# Minibinder design against PTS lactose/cellobiose transporter subunit IIA

The target was PTS lactose/cellobiose transporter subunit IIA from Gammaproteobacteria.

Target sequence: MDNSEMEGLLIELITNAGEARSCAMQALYTARENKWQEVDECLRQAKQAVREAHKIQTRLIGMDEGEGKVKVTLITVHAQDHLMNALLCLDLAEEIIVLRKEIAVSQ

Starting binder: QNSLREGVRIIAYIADLSKINPEEAVKLAKYYLKKVEDDDDDDDSEEDREILIKALKKLLRNAKREARMQ

A model of the two together, with the target as the first chain:
């Protein structure tokens, strides 16, 4: 496996996961002000970043072939943590936004 | 030299810092972006340099977003 390719994938994984989390958090803060068009845009950006990060993760799993062909280091685990945190953050943000929309309608 | 190996560590550090102190993450992302853009080292591949520039720009955007939520 090419060391440069692996490191490039990890860089993209970390940055796309960070974008997804940051956009999900922005959606939450924006929802406090009932700016629903901006919330929807933030969520679209978050979902797009998750899609890019997932493609990278899928490539990493493919390179490993389920047989440990990809060397796992602390930085590889850390990059995966960024993705998992972003996925959870987006899931929870969407649920909280549903609640805020329901509250806003009932006012 | 293997600038992407160093780049991974820098990217991870800035991404972590963005969650804790986004204003400092903005400063560091700007610093490293300028450093990479100004670096005229013939030993580094242009492809690797472009990967780092793209990543640092995205980190900067993310950190600025986080800082505004403070």
């Amino acid at each position: 496996m090419d060391n440069s390719e692996m490191e490039g994938l990890l860089i993209e994984l970390i940055t796309n996961a960070g974008e997804a989390r940051s956009c999900a958090m922005q959606a939450l803060y924006t929802a406090r002000e009932n700016k629903w068009q901006e919330v929807d845009e933030c969520l679209r950006q978050a979902k797009q970043a998750v899609r890019e990060a997932h493609k990278i993760q899928t490539r990493l799993i493919g390179m490993d072939e389920g047989e440990g062909k990809v060397k796992v280091t602390l930085i590889t685990v850390h990059a995966q943590d960024h993705l998992m945190n972003a996925l959870l953050c987006l899931d929870l943000a969407e649920e909280i936004i549903v609640l805020r929309k329901e509250i806003a309608v009932s006012q | 030299q293997n600038s992407l190996r160093e780049g991974v560590r820098i990217i991870a550090y800035i991404a972590d810092l963005s969650k804790i102190n986004p204003e400092e993450a903005v400063k560091l992302a700007k610093y490293y972006l300028k450093k990479v853009e100004d670096d005229d080292d013939d030993d580094d591949s242009e492809e690797d340099r472009e990967i780092l520039i793209k990543a640092l720009k995205k980190l900067l955007r993310n950190a600025k977003r986080e800082a505004r939520m403070q």

All structures and binding effects here were predicted by a model, and experiments might show something different.

## Helix 3 and the target's Ser4 to Ser22

The first design changed binder Asp48, which hydrogen-bonded to target Ser4. Checked in silico, Asp48Glu looked like a wash. The longer acid made the same bond, and the starting binder remained the running best.

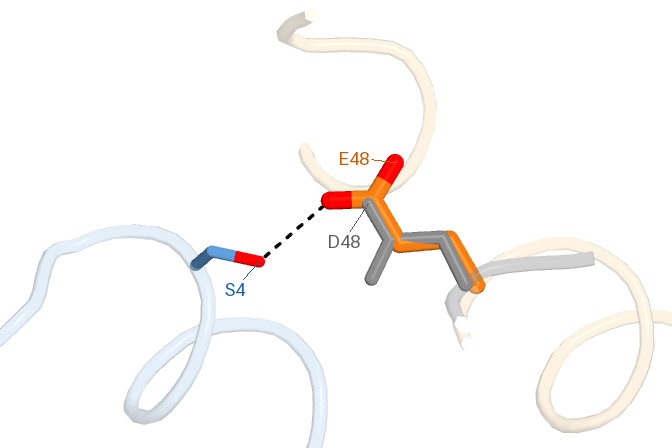
Asp48Glu beside target Ser4, with the old side chain gray, the new one orange and target residues blue. The close-ups each come from a single predicted structure, whose polar contacts are dashed; a bond that most other predictions lack is treated as absent in the text.

Asn62Arg replaced a residue that hydrogen-bonded to the backbone of target Thr15 and lay against Glu19 and Ser22. Predicted affinity was lower than the running best's. Arginine bonded to the target's Gly18 backbone instead, and binder Lys58 lost its hold on target Thr15, Asn16 and Glu19. The long side chain may have disturbed this polar network.

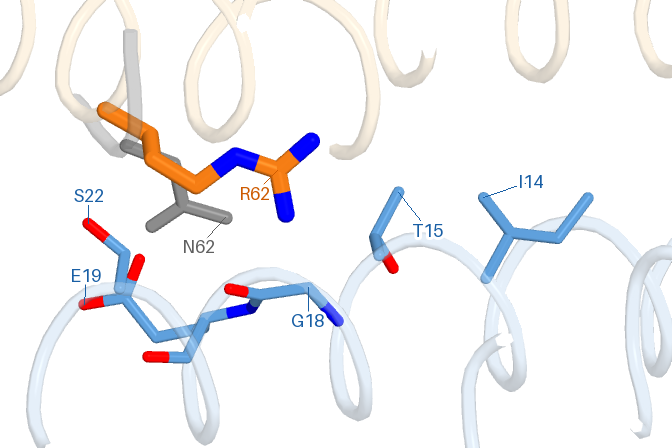
Asn62Arg with target Thr15, Gly18, Glu19 and Ser22.

Ala55Tyr/Leu59His changed an alanine that grazed target Ile11 and Thr15 and a leucine resting on Thr15. This binder underperformed the running best in the model. Both rings found contacts between target Ile11 and Thr15, but binder Lys58 again lost its polar links, perhaps outweighing the added packing.

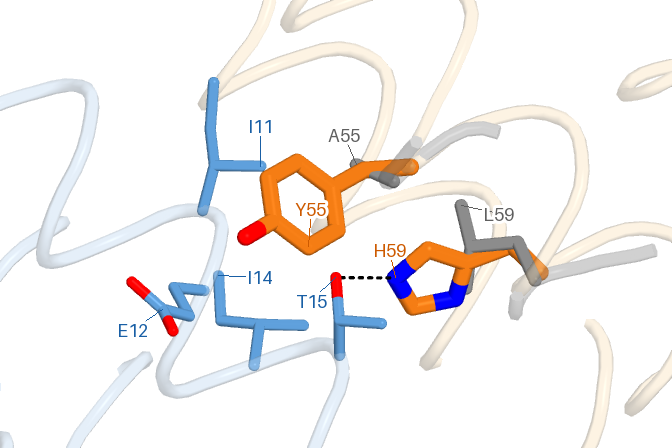
Ala55Tyr/Leu59His with target Ile11, Glu12, Ile14 and Thr15.

## Helix 1 and the target's Ile11, Ile14 and histidines

Leu4Lys altered a leucine lying against target Ser4 and Ile11. The predicted outcome was a loss of binding. Lysine hydrogen-bonded to Ser4 but left Ile11, suggesting that a polar bond was a poor trade for hydrophobic contact here.

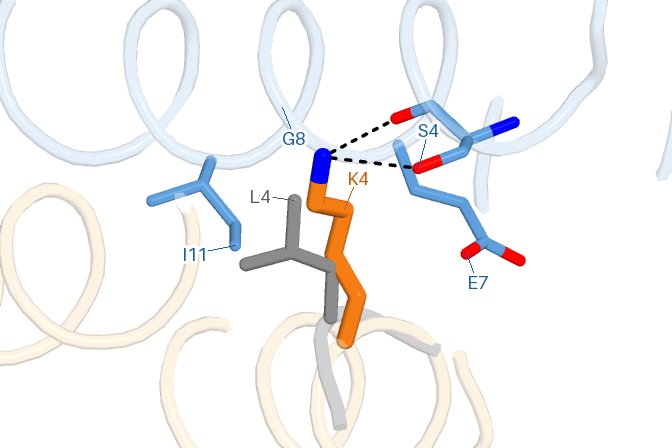
Leu4Lys with target Ser4, Glu7, Gly8 and Ile11.

In Ala15Met/Asp48Ala, the original alanine brushed target Ile14 and His82, and the aspartate bonded to Ser4. The modeled complex suggested essentially unchanged binding. Methionine reached target Ile14, Thr15, Gly18 and His82, while the Ser4 bond and binder Lys58's salt bridge disappeared. Gains and losses may have canceled.

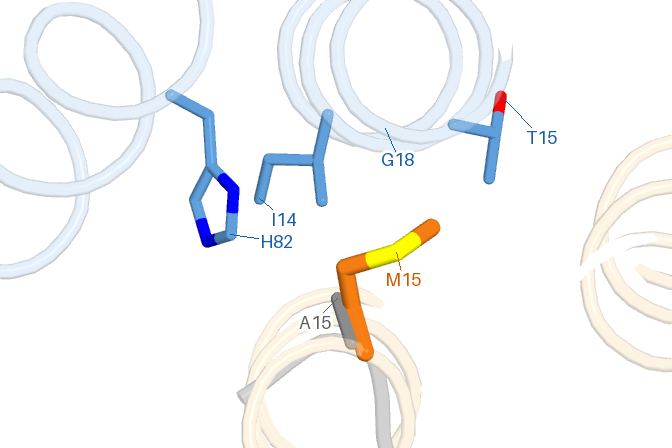
Ala15Met with target Ile14, Thr15, Gly18 and His82.

Gly7Val added a side chain where the binder only skimmed target Ile11. Relative to the running best, it made a poorer predicted binder. Valine settled against Ile11 and binder Asp48 lost its Ser4 bond, but these contacts did not clearly explain the decline.

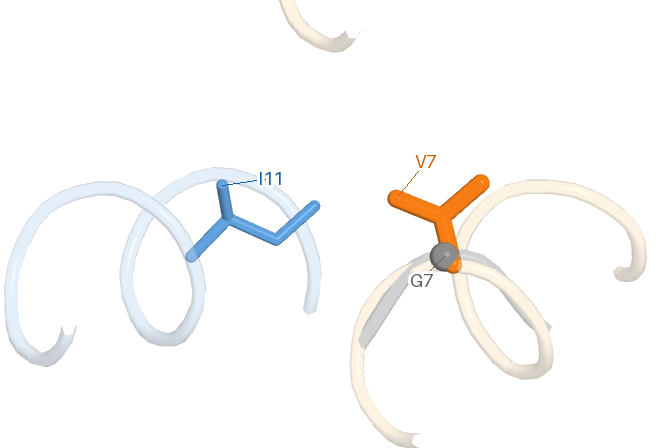
Gly7Val beside target Ile11.

Leu4Met/Ile11Leu/Asp16Ala/Lys58Arg changed residues across the interface. Binder Leu4 and Ile11 had covered target Ile11, Asp16 had hydrogen-bonded to target His78 and His82, and Lys58 had formed a salt bridge with target Glu19. In silico, this looked like a major downgrade. The model could not place the binder reliably, and no single change could be blamed.

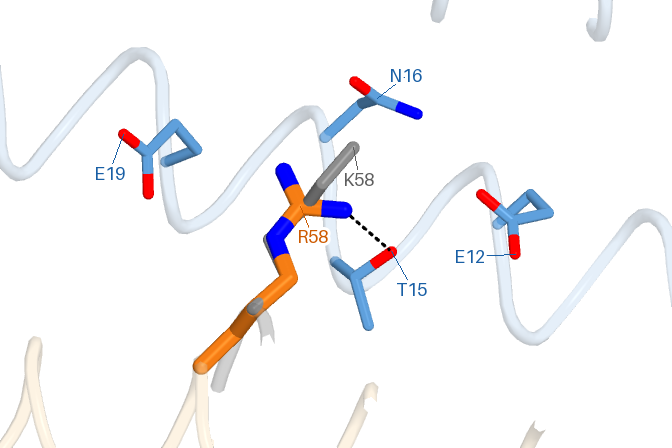
Lys58Arg with target Glu12, Thr15, Asn16 and Glu19.

## The target's Arg21 and neighboring surface

Glu66Arg reversed the charge of a binder residue salt-bridged to target Arg21. Computed affinity came out lower than the running best's. The new arginine sat near Arg21, so repulsion probably replaced attraction.

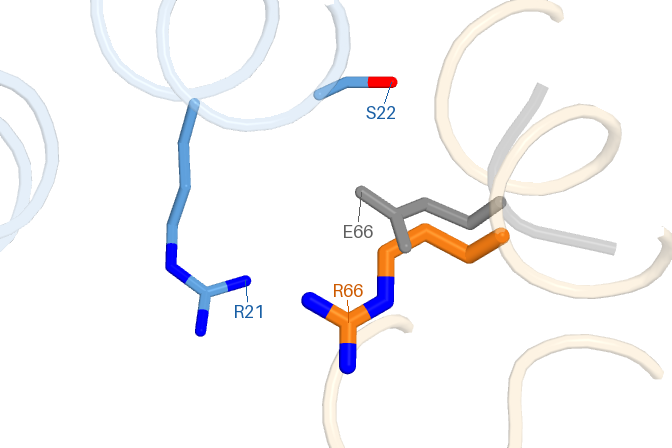
Glu66Arg with target Arg21 and Ser22.

Ala12Leu/Ala15Phe/Asp16Val/Asp48Trp replaced alanines that lightly touched target Ile14 and its neighbors, along with the aspartates bonded to the target's histidines and Ser4. The binder fell far short of the running best in prediction. No dependable pose emerged, leaving crowding and lost hydrogen bonds as possible causes.

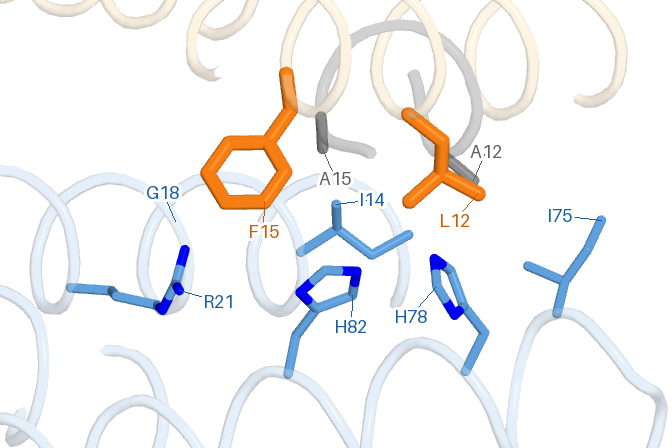
Ala12Leu/Ala15Phe with target Ile14, Gly18, Arg21, Ile75, His78 and His82.

## The patches around target Ile75 and Gln26

Val8Leu enlarged a binder residue nestled among target Glu7, Leu10, Ile11 and Ile75. The outcome was a predicted gain in binding, and this design became the running best. Leucine kept the same partners, so its shape probably fitted this largely hydrophobic patch better.

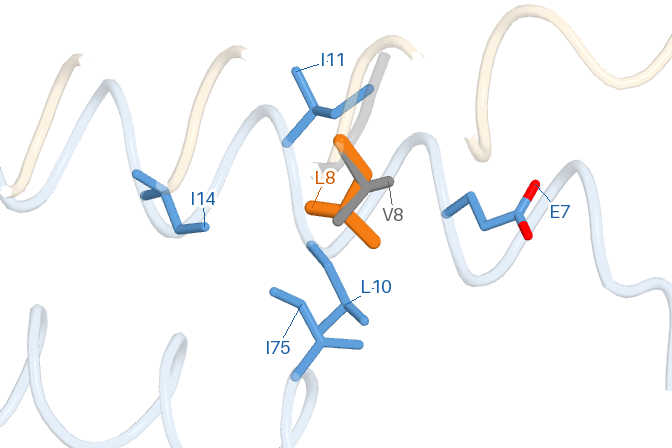
Val8Leu with target Glu7, Leu10, Ile11, Ile14 and Ile75.

Arg65His shortened a side chain that hydrogen-bonded to target Ser22 and Gln26 and lay against Cys23. The modeled complex suggested looser binding. Histidine only grazed Ser22 and Gln26, apparently lacking the reach to maintain arginine's bonds.

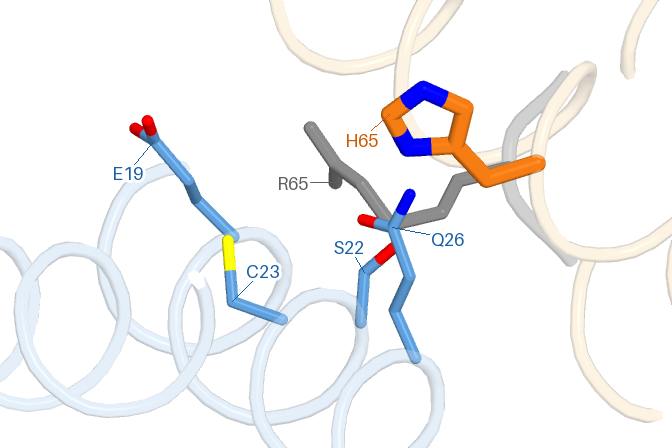
Arg65His with target Glu19, Ser22, Cys23 and Gln26.

Leu4Ile/Leu8Ile/Lys19Glu/Leu52Tyr came next. Binder Leu4 and Leu52 were by then only lightly touching target Ile11, Leu8 occupied the Ile75 patch, and Lys19 faced the like charge of target Arg21. The set made a much poorer predicted binder than the running best. Both isoleucines contacted the target and binder Glu19 paired with Arg21, but tyrosine found no lasting partner and binder Lys58 lost its salt bridge. The cause could not be isolated.

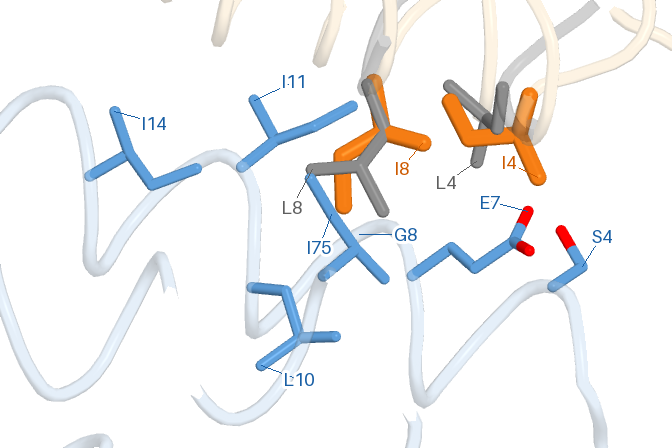
Leu4Ile/Leu8Ile with target Ser4, Glu7, Leu10, Ile11 and Ile75.

## The binder's N-terminus and helix 1

Gln1Ser/Leu59Ala changed binder residues that had no persistent target contact in the running best. Checked in silico, the pair looked like an upgrade and was carried forward. The Ser1 backbone hydrogen-bonded to target Ser4 and Glu7, and binder Leu4 settled against both, while Ala59 stayed clear. A better-seated N-terminus was plausible, though neither change was tested alone.

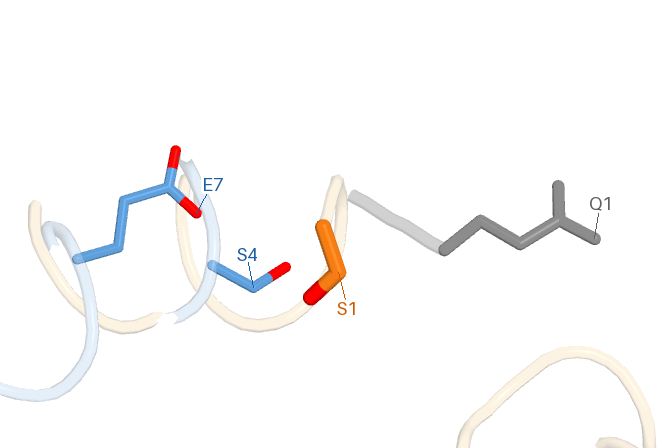
Gln1Ser with target Ser4 and Glu7, the old binder overlaid on the new pose.

Ala12Met/Asp16Gly/Leu52Met/Arg68Phe replaced the aspartate bonded to target His78 and His82, plus residues that brushed target Ile14, Ile11 and Gln26, respectively. Predicted affinity dropped below the running best's. Met12 lay against target Ile14, Ile75 and His78, and Phe68 against Tyr29. The histidine bonds and binder Ser1's bonds vanished, however, which may have cost more than the packing supplied.

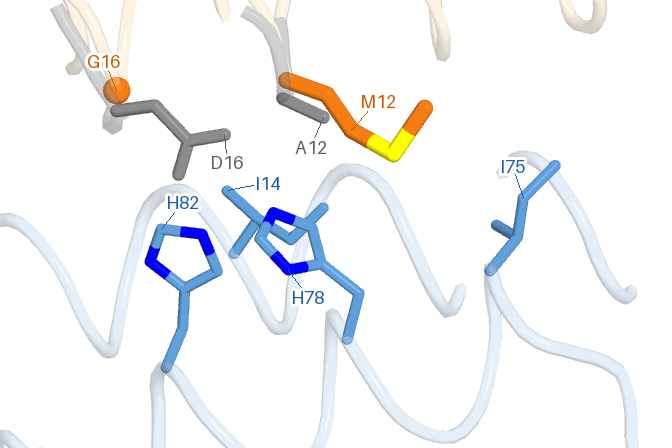
Ala12Met/Asp16Gly with target Ile14, Ile75, His78 and His82.

Arg5Asn changed a residue that held target Glu7 through a salt bridge and a backbone hydrogen bond. In the model, this binder performed like the running best and was not kept. Asparagine retained the backbone bond and hydrogen-bonded through its side chain, suggesting that the positive charge was dispensable.

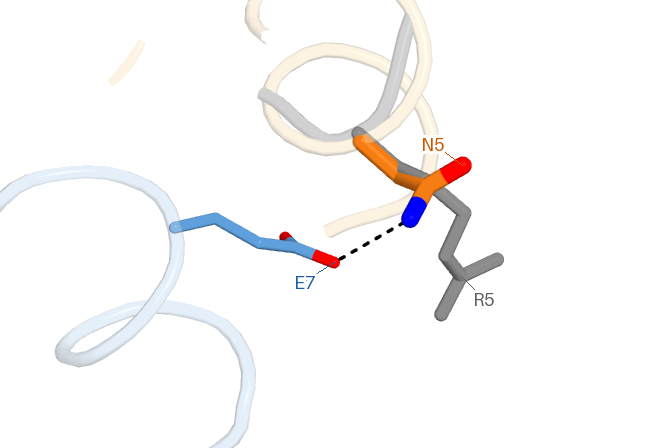
Arg5Asn beside target Glu7.

Ser1Arg/Arg5His/Gly7Ser/Leu8Met reworked the binder segment that bonded to target Ser4 and Glu7 and covered the Ile75 patch. The predicted outcome was a large loss of binding. His5 and Met8 kept their predecessors' partners, but Arg1 and Ser7 made no lasting contact. The detached N-terminus or a poorer fit at position 8 could have contributed.

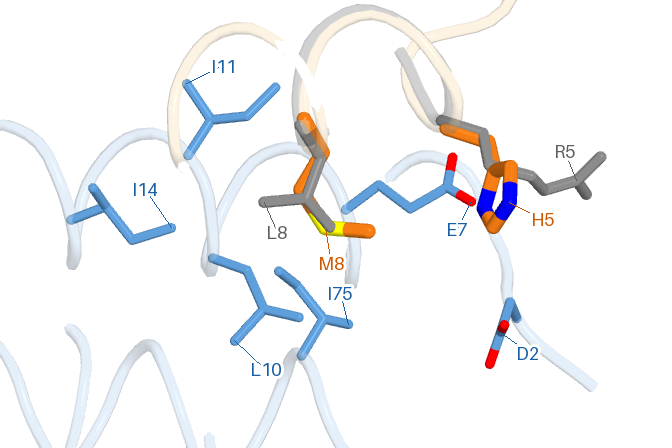
Arg5His/Leu8Met with target Glu7, Leu10, Ile11 and Ile75.

## The ends of helix 3 and the Arg21 edge

In Lys19Glu/Asp42Pro/Ile51Phe/Met69Leu, the original lysine sat against target Arg21 and the methionine against target Met25, Gln26 and Tyr29. Binder Asp42 and Ile51 had no stable target contact. The modeled complex suggested tighter binding, making this the running best. Phe51 reached target Gly8, Ile11 and Glu12, Leu69 kept methionine's partners, and Pro42 stayed off the target. New aromatic packing and removal of the like charge near Arg21 were plausible contributors, though neither was isolated.

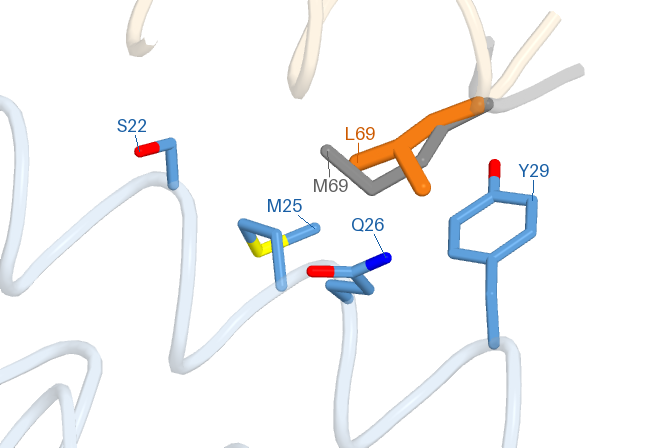
Met69Leu with target Ser22, Met25, Gln26 and Tyr29.

Ser18Ala/Glu19Ala/Pro42Asp/Phe51Ile changed the binder glutamate against target Arg21, the phenylalanine over target Gly8, Ile11 and Glu12, and residues 18 and 42, which lay clear of the target. Relative to the running best, it made a weaker predicted binder. Ala19 scarcely reached Arg21 and Ile51 lost the ring's contacts, consistent with a role for either position.

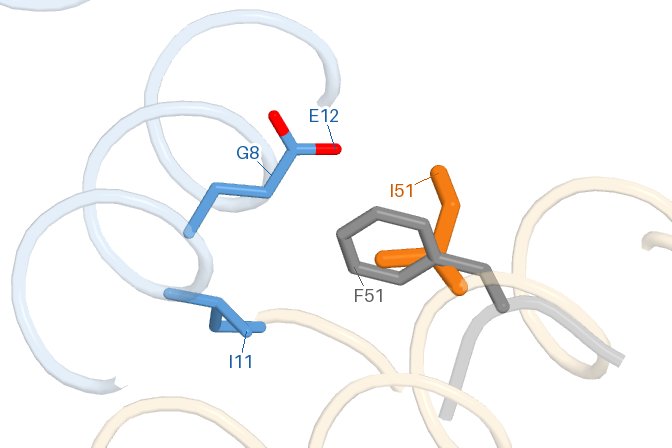
Phe51Ile with target Gly8, Ile11 and Glu12.

## The whole interface

The best design overall carried Gln1Ser/Val8Leu/Lys19Glu/Asp42Pro/Ile51Phe/Leu59Ala/Met69Leu. It was predicted to bind far better than the starting binder, with a confidently modeled interface.

Final binder: SNSLREGLRIIAYIADLSEINPEEAVKLAKYYLKKVEDDDDPDDSEEDREFLIKALKKALRNAKREARLQ

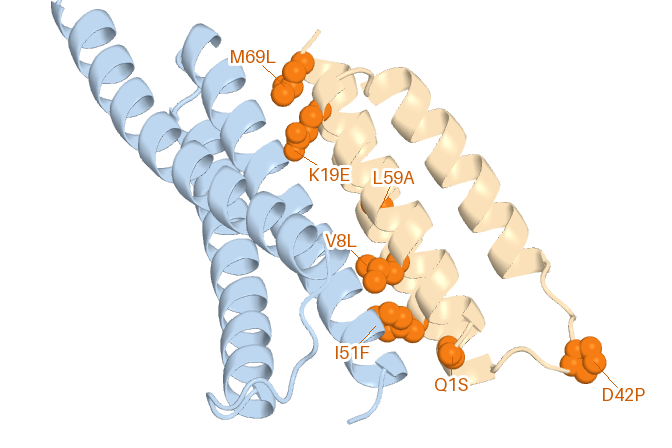
The final complex, with the target pale blue, the binder pale orange and side chains that differ from the start as orange spheres.

The predictions favored well-fitted hydrophobic side chains around target Ile11. Binder Leu8, against target Leu10, Ile11 and Ile75, was the only improvement traced to a single change. Binder Leu4, Ile11 and Phe51 completed that region, while Leu69 covered target Met25 and Tyr29.

Around these, the favored binder offered specific polar partners: Asp16 for target His78 and His82, Lys58 for target Asn16 and Glu19, a compact Asn62 for the target's Thr15 backbone, and a long Arg65 for target Ser22 and Gln26. Acids at binder positions 19 and 66 faced target Arg21, and the backbone at positions 1 and 5 held target Glu7. Binder positions 5 and 48 tolerated other polar side chains.

The predictions argued against positive charge near target Arg21, lysine at binder position 4, valine at position 7, and added bulk that disrupted Lys58's contacts. Every design lacking Asp16 also fared worse, though always alongside other changes.